Q: What surface of the target does the binder cover?

A: A patch of helices, loops and a short stretch of strand, mixing hydrophobic and charged side chains, on a CobQ/CobB/MinD/ParA nucleotide binding domain-containing protein from Roseburia. All structures and outcomes here are computed predictions of the interface, not measurements.

Q: The target is: MGSFAGREPAKRTVGVLGSERGVGVTQFCVALANFISLESGSNVQLLDVSGTGQLARVPVTADKRLFGVTYFADVDKKQIPALMSRDYDYMILDLGSDRSCNYAEFLRCTKKIVVGSFCLWKRQAYDDLMQFVKNEAGYTDWEFCALFGKKEDKKEFKKRYGVPLRAIPFLQDPYELGREDFLFLKEFTRGI

The starting minibinder, our first baseline, is: MSDDEYKRSPFEAPIKAFKRYFKDIKEIASSPNLTPKDKEELIKIALRRFQFLLDYVFELDDD

This is the structural model for those sequences.
């Protein structure tokens, strides 16, 4: 009951930006938000700033909640400052894949995650994004994640960009995680 | 002092899992904007999530 147990956590904003469409940004955001809520019991908000409308189909309660996560579908980036002033422990922002639109919002997040794919035909988009961000102050603190990243891809990425690449699983069902996906997210979220 | 260094009670995790399950089904069942079909499906998902947490924490997965 002392100060040790009553320590107030700082709010965290987690921005997720994709290298291109179809690399799993929204699915990763849902899985991450759901895991944090499930594991920690934290007040988690998920904002769809991507313009894709994918989160509008989540079957939410009247309070826009499902499984402890509050969903803000179809958010205009101009609304973000007002939403950030609300009561929450974690805000996950799905910033989509159009970095010309949501990059400033991404940079303001306390944690920055890039998601892409190392499938042969999708690798170039990730490299293009890296050319765009490699001169950004502090980018070495970002998390760079990819589907289908092999051991050799991780080594080459590190040599080329000076930052590690984190291979991520499919997270096929973000609400009913299997053991391996659950353990991945548990380890991954220790850094957030 | 550091709670991060302490071993957790063997019953803390199952109590947390039950509290999560109970909260989820209350929110789903009480929501006026969900159809009965949506409520049934989501409650089944909530139950499977609860079972997963128990199996994960206690290794109660029987064949």
């Amino acid at each position: 009951m002392g100060s040790f147990a009553g320590r107030e956590p700082a709010k965290r904003t987690v921005g997720v930006l994709g290298s291109e469409r179809g690399v799993g940004v929204t699915q990763f955001c849902v899985a991450l938000a759901n895991f944090i809520s499930l594991e920690s019991g934290s007040n988690v908000q998920l904002l769809d700033v991507s313009g894709t409308g994918q989160l509008a189909r989540v079957p939410v309660t009247a309070d826009k909640r499902l499984f402890g996560v509050t969903y803000f579908a179809d958010v205009d980036k101009k609304q973000i400052p007002a939403l950030m002033s609300r009561d929450y422990d974690y805000m996950i922002l799905d910033l989509g894949s159009d970095r010309s639109c949501n990059y400033a919002e991404f940079l303001r997040c306390t944690k920055k995650i890039v998601v892409g794919s190392f499938c042969l035909w999708k690798r170039q988009a990730y490299d293009d994004l890296m050319q765009f961000v490699k001169n950004e102050a502090g980018y070495t603190d970002w998390e760079f994640c990819a589907l289908f990243g092999k051991k050799e891809d991780k080594k080459e990425f590190k040599k080329r960009y000076g930052v590690p690449l984190r291979a991520i699983p499919f997270l096929q069902d973000p609400y009913e995680l299997g053991r391996e996906d659950f353990l991945f997210l548990k380890e991954f979220t220790r850094g957030i | 002092m550091s709670d991060d260094e302490y071993k957790r009670s063997p019953f803390e995790a199952p109590i947390k899992a039950f509290k999560r399950y109970f909260k989820d089904i209350k929110e789903i069942a009480s929501s006026p904007n969900l159809t009965p079909k949506d409520k049934e499906e989501l409650i089944k998902i909530a139950l499977r999530r609860f079972q997963f947490l128990l199996d994960y924490v206690f290794e109660l997965d029987d064949d």

Edits are always in the binder. Take D to N at position 3, I to F at 28, S to D at 31 and L to Y at 53. S31 touches target T61 and A62, L53 target L38 and F182, and the others little. Could this tighten the hold?

A: No, a far looser hold is predicted, with no reliable placement. Tyrosine's hydroxyl may suit that hydrophobic patch poorly, but any edit could be responsible.

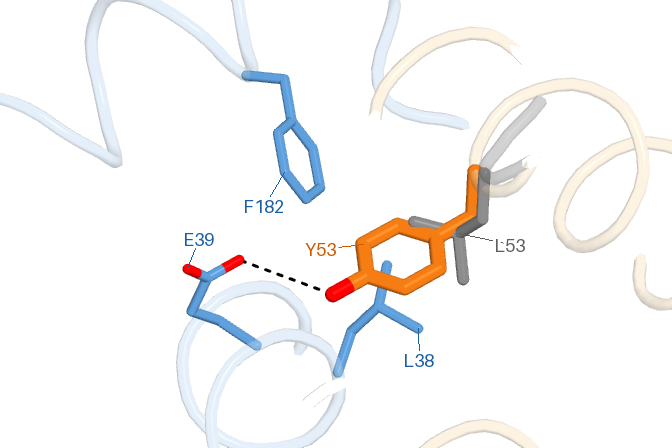
L to Y at 53 near target L38, E39 and F182, with the old side chain gray, the new orange and target residues blue. These views use one predicted model apiece and draw its polar contacts as dashes; some don't hold up in repeat predictions, and the text doesn't count them.

Q: Take E to L at 27, S to Y at 31, N to L at 33 and I to Y at 45. E27 pairs with target R65, S31 and N33 hydrogen-bond to the target loop around A62, and I45 meets target F67 and E176. Is this a gain-of-binding variant?

A: No, it loses much predicted binding and has no convincing pose. Losing polar partners while adding bulk may explain it.

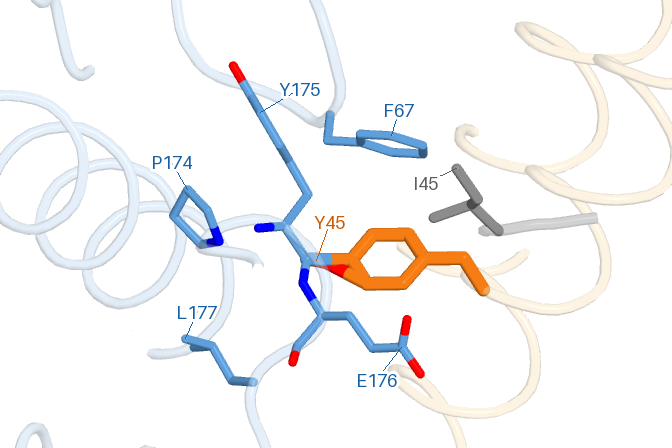
I to Y at 45 near target F67, Y175 and E176.

Q: Take R to G at 20, R to L at 48, R to I at 49 and L to I at 53. The arginines make polar contacts with target S37, E176 and Y175 respectively, and L53 meets target L38 and F182. Might it bind more poorly?

A: Yes, far poorer binding is expected, with no settled pose. The replacement side chains cannot make the arginines' hydrogen bonds, a plausible cost.

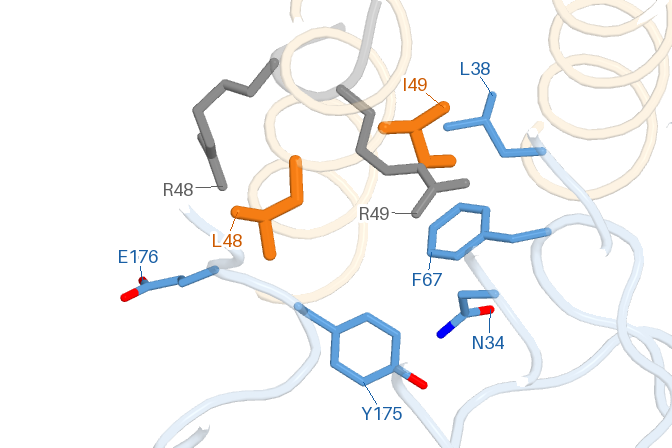
R to I at 49 and R to L at 48 near target F67, Y175 and E176.

Q: Take S to N at 2, which lacks steady contact, and I to L at 28, which grazes target F67. Could the hold tighten?

A: No, the modelled hold is looser. L28 reaches target V60 and T61, but the binder shifts and its S31 loses that loop. Leucine's different branching may displace it.

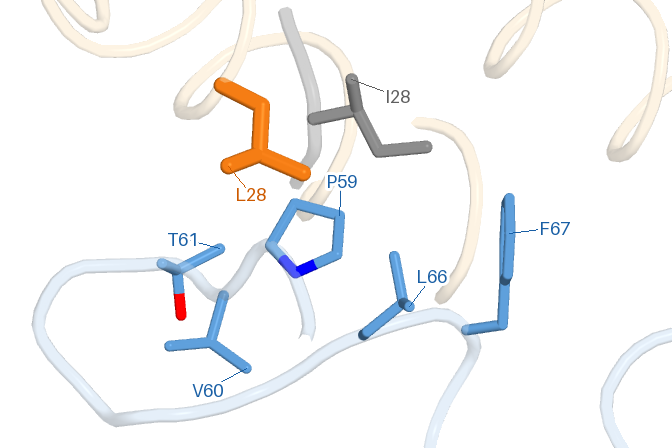
I to L at 28 near target V60, T61 and F67.

Q: Take K to E at 16, N to A at 33, R to M at 49 and Y to F at 56. These touch target E39, A62, Y175 and F182 respectively. Does it gain binding?

A: No, a large loss is predicted, without a dependable pose. Glutamate at 16 may repel target E39, though nothing isolates it.

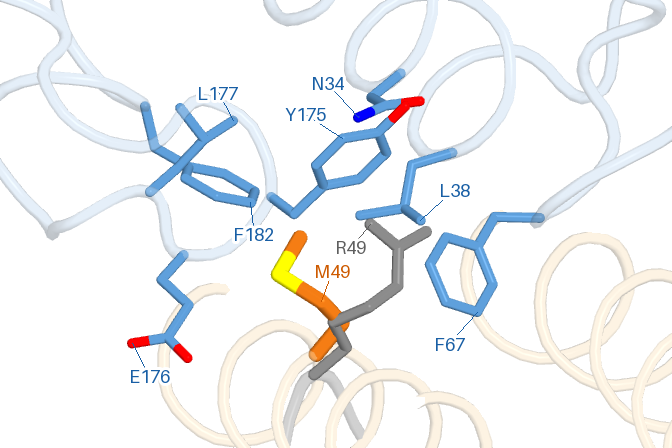
R to M at 49 near target L38, F67 and Y175.

Q: Take K to N at 16, L to E at 42, R to V at 49 and F to Q at 52. These touch target E39, L66, Y175 and F182 respectively. Might binding be poorer?

A: Yes, much poorer binding is expected, and the placement is uncertain. A charge at 42 probably suits the target's hydrophobic P59 and L66 badly.

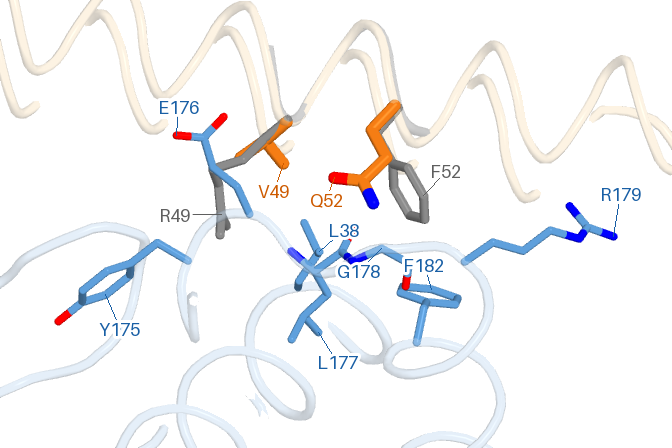
F to Q at 52 and R to V at 49, laid onto the earlier design's pose, near target L38, Y175 and F182.

Q: Take I to L at 45, against target F67 and E176, and F to A at 52, against target G178, R179 and F182. Could these tighten the hold?

A: Yes, a tighter hold is predicted, and this becomes the baseline. L45 keeps the same partners, while A52 only brushes target L177 and F182. Less bulk may let the helix settle, but the contacts offer no clear explanation.

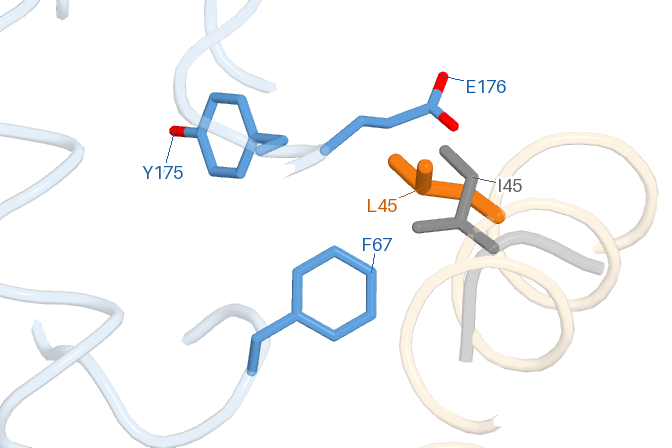
I to L at 45 near target F67, Y175 and E176.

Q: Take Y to A at 6, D to N at 24, N to A at 33 and D to T at 62. D24 rests on target F67, N33 hydrogen-bonds to the target backbone at V60 and A62, and the others touch little. Is binding gained?

A: No, predicted binding is neutral, so the baseline stays. N24 keeps target F67 and A33 still meets target A62, suggesting that the asparagine's hydrogen bonds are dispensable.

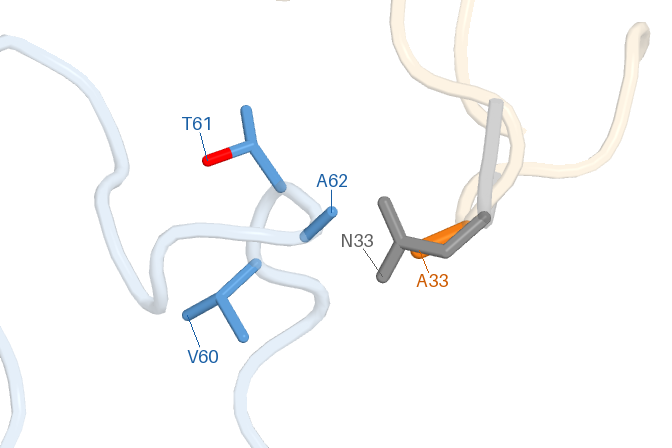
N to A at 33 near target V60, T61 and A62.

Q: Take L to A at 42, against target P59 and L66, and L to F at 45, against target F67 and E176. Might it bind more poorly?

A: Yes, far poorer binding is expected, with no trustworthy pose. Alanine may leave a gap, or the ring may crowd the site.

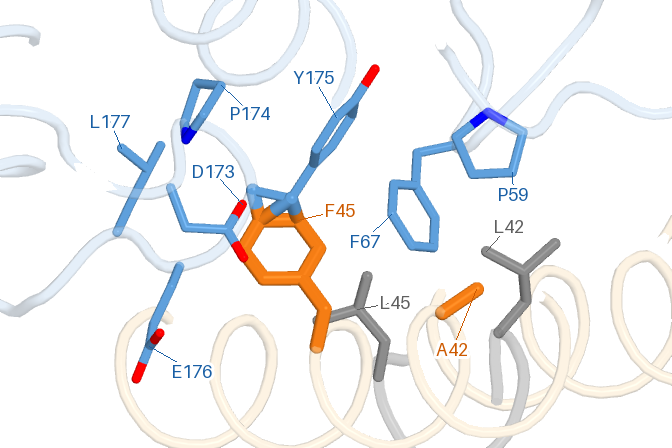
L to F at 45 and L to A at 42 near target P59, F67 and E176.

Q: Take R to H at 20, E to Y at 27, N to S at 33 and R to E at 49. These make polar contacts with target S37, R65, A62 and N34 respectively. Could the hold tighten?

A: No, it is predicted to be far looser, with no clear placement. A salt bridge is removed, and a short acid at 49 probably fits poorly against target F67.

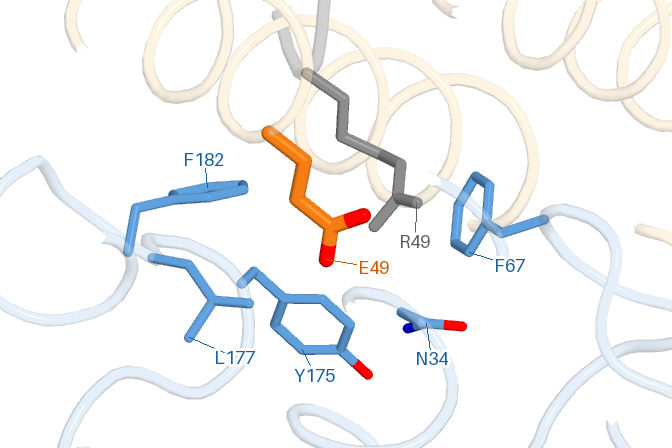
R to E at 49 near target N34, F67 and Y175.

Q: Take A to M at 13, L to F at 53, D to A at 55 and Y to F at 56. L53 meets target L38 and F182, Y56 target F182 and L183, and the others little. Does this gain binding?

A: Yes, it gains predicted binding and becomes the baseline. F53 adds target E39, F56 adds target K186, and binder E59 pairs with target R179. Rings without hydroxyls may suit this hydrophobic patch, though the four edits share the credit.

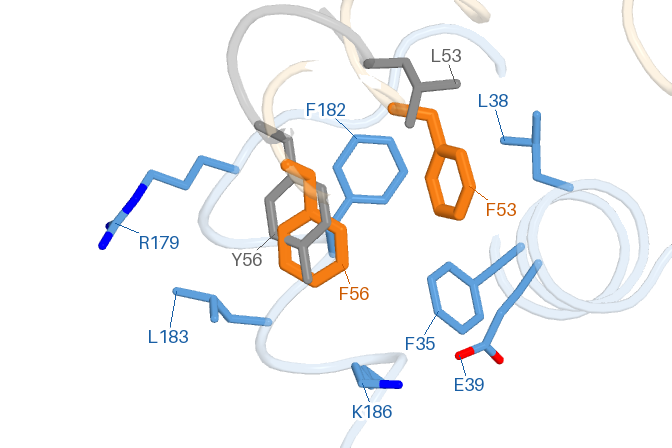
Y to F at 56 and L to F at 53 near target L38, F182 and K186.

Q: Take E to Q at 27, A to Y at 46, R to N at 49 and E to K at 59. The glutamates pair with target R65 and R179, A46 grazes target F67, and R49 hydrogen-bonds to target N34 and Y175. Might binding be poorer?

A: Yes, far poorer binding is expected. Y46 lies against target L66 and F67, but the binder shifts, and both salt bridges and R49's hydrogen bonds disappear. Those losses probably outweigh the added packing.

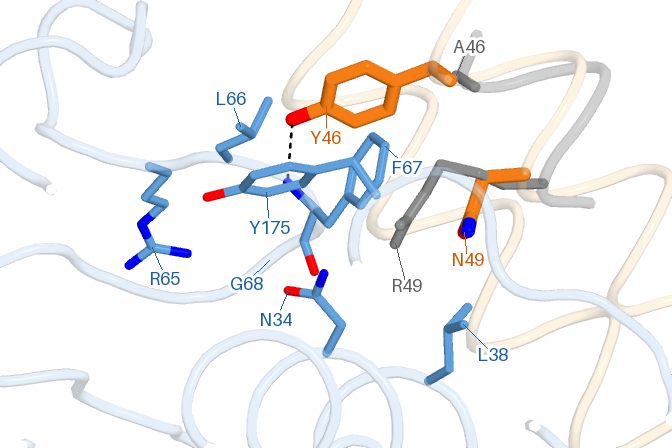
R to N at 49 and A to Y at 46 near target N34, L66 and F67.

Q: Take R to Q at 20, P to A at 32, L to F at 45 and R to F at 48. These touch target L38, A62, F67 and E176 respectively. Could they tighten the hold?

A: No, the computed hold is far looser. Both rings touch target E176, but its salt bridge is gone, Q20 only skims the surface and A32 loses contact. Aromatics seem poor partners for that acid.

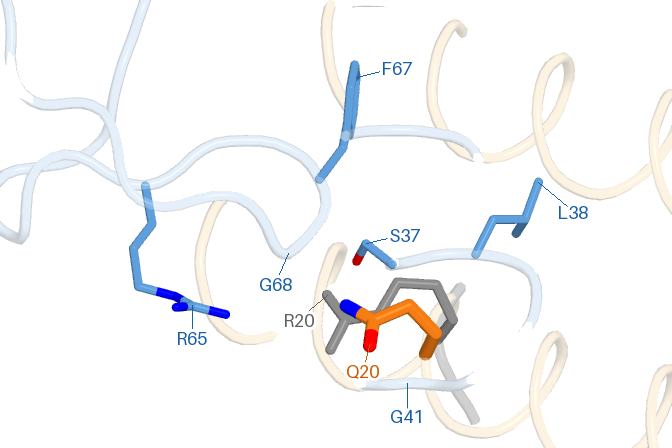
R to Q at 20 near target S37, G41 and F67.

Q: Take I to V at 28, which grazes target T61, L66 and F67, and F to I at 53, against target L38, E39 and F182. Is this a gain?

A: No, it loses predicted binding. I53 no longer reaches target E39, V28 only grazes target L66, and the binder's loop loses contacts with target A62. The smaller side chains probably underfill their sites.

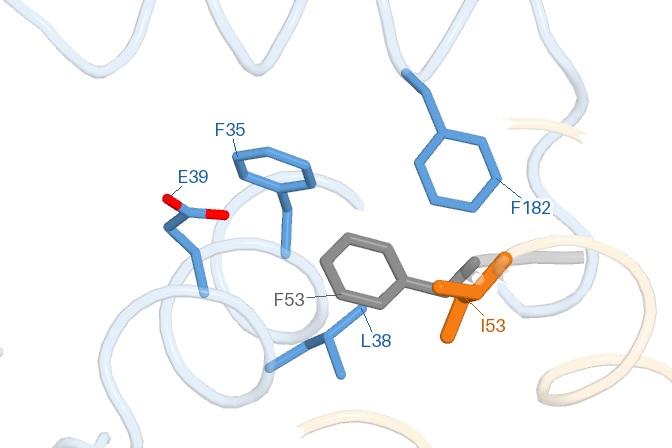
F to I at 53 near target L38, E39 and F182.

Q: Take F to I at 11, F to N at 22, D to N at 24 and N to A at 33. Neither phenylalanine has steady target contact, D24 rests on target F67, and N33 hydrogen-bonds to target V60 and A62. Might it bind more poorly?

A: No, it is predicted to bind better and becomes the baseline. N24 and A33 keep target F67 and A62, while binder M1 gains target E39 and binder D3 pairs with target K186. The edits at 24 and 33 appeared in a neutral variant, so those at 11 and 22 may act indirectly, repositioning the first helix.

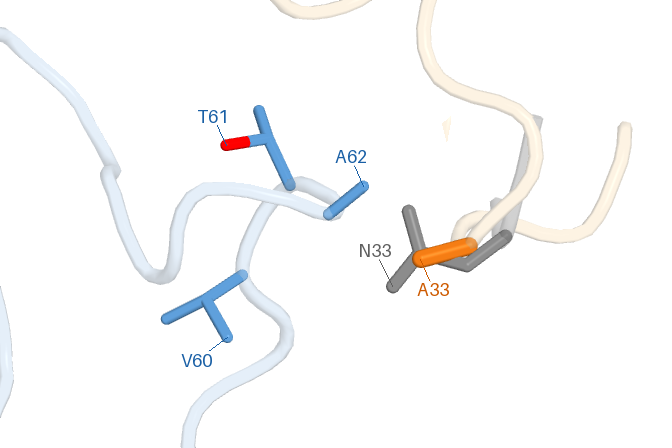
N to A at 33 near target V60, T61 and A62.

Q: Take M to K at 13, T to S at 35, A to G at 46 and R to M at 49. M13 grazes target E39, T35 has no steady partner, A46 and R49 meet target F67, and R49 also hydrogen-bonds to target N34. Could the hold tighten?

A: No, the predicted hold stays similar, and the baseline stands. K13 pairs with target E39 and M49 nestles among target L38, F67 and Y175, but binder M1 and D3 lose contacts. Methionine's long chain can apparently stand in for arginine here.

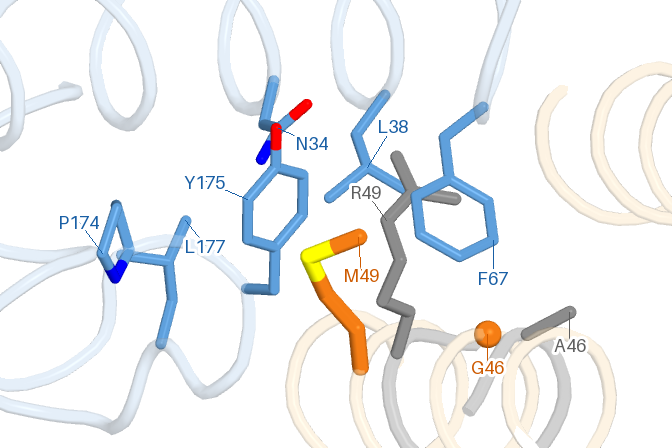
R to M at 49 and A to G at 46 near target L38, F67 and Y175.

Q: Take A to V at 33, L to A at 42, L to R at 45 and L to K at 60. These touch target A62, L66, F67 and K186 respectively. Is binding gained?

A: No, a loss is predicted. R45 forms salt bridges with target D173 and E176, but A42 gives up target P59 and L66, K60 loses contact, and binder D3 loses its salt bridges. The new charge pairs apparently cannot compensate.

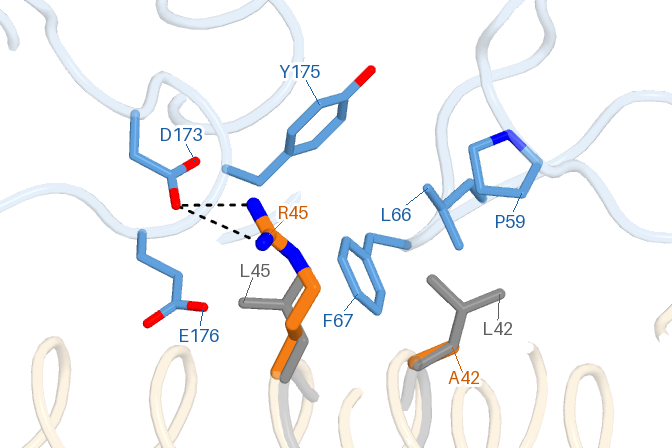
L to R at 45 and L to A at 42 near target P59, L66, D173 and E176.

Q: Which design is best overall?

A: The baseline carrying all three accepted sets of edits. It has a confidently modelled interface and is predicted to bind far better than the start: MSDDEYKRSPIEMPIKAFKRYNKNIKEIASSPALTPKDKEELIKLALRRFQAFLAFVFELDDD

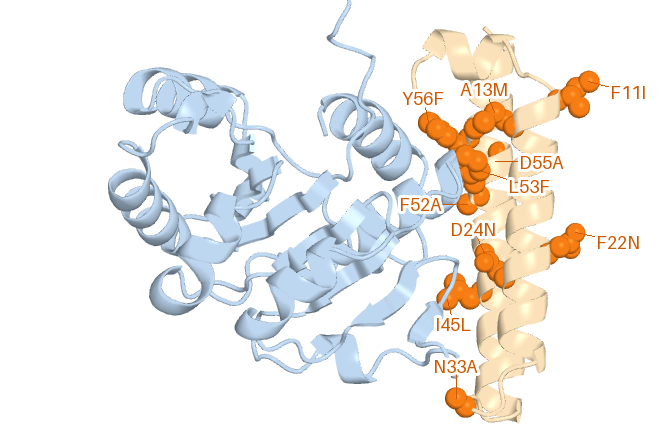
The final complex, with the target pale blue, the binder pale orange and side chains differing from the start as orange spheres.

Q: What does this target want from a binder?

A: The predictions favor hydrophobic cover on two patches: binder I28, L42 and L45 around target P59, L66 and F67, and binder F53 and F56, beside a small A52, around target L38, F182 and L183. Position 49 seems to need a long side chain, arginine or methionine, while alanine suffices at 33.

Around these patches they favor binder R20 reaching the target backbone, and complementary charges: binder E27, R48, E59 and D3 opposite target R65, E176, R179 and K186 respectively. They disfavor rings at 45, a small or charged residue at 42, shorter residues at 20, and lost salt bridges. Since every variant combines edits, these single-position preferences remain inferences.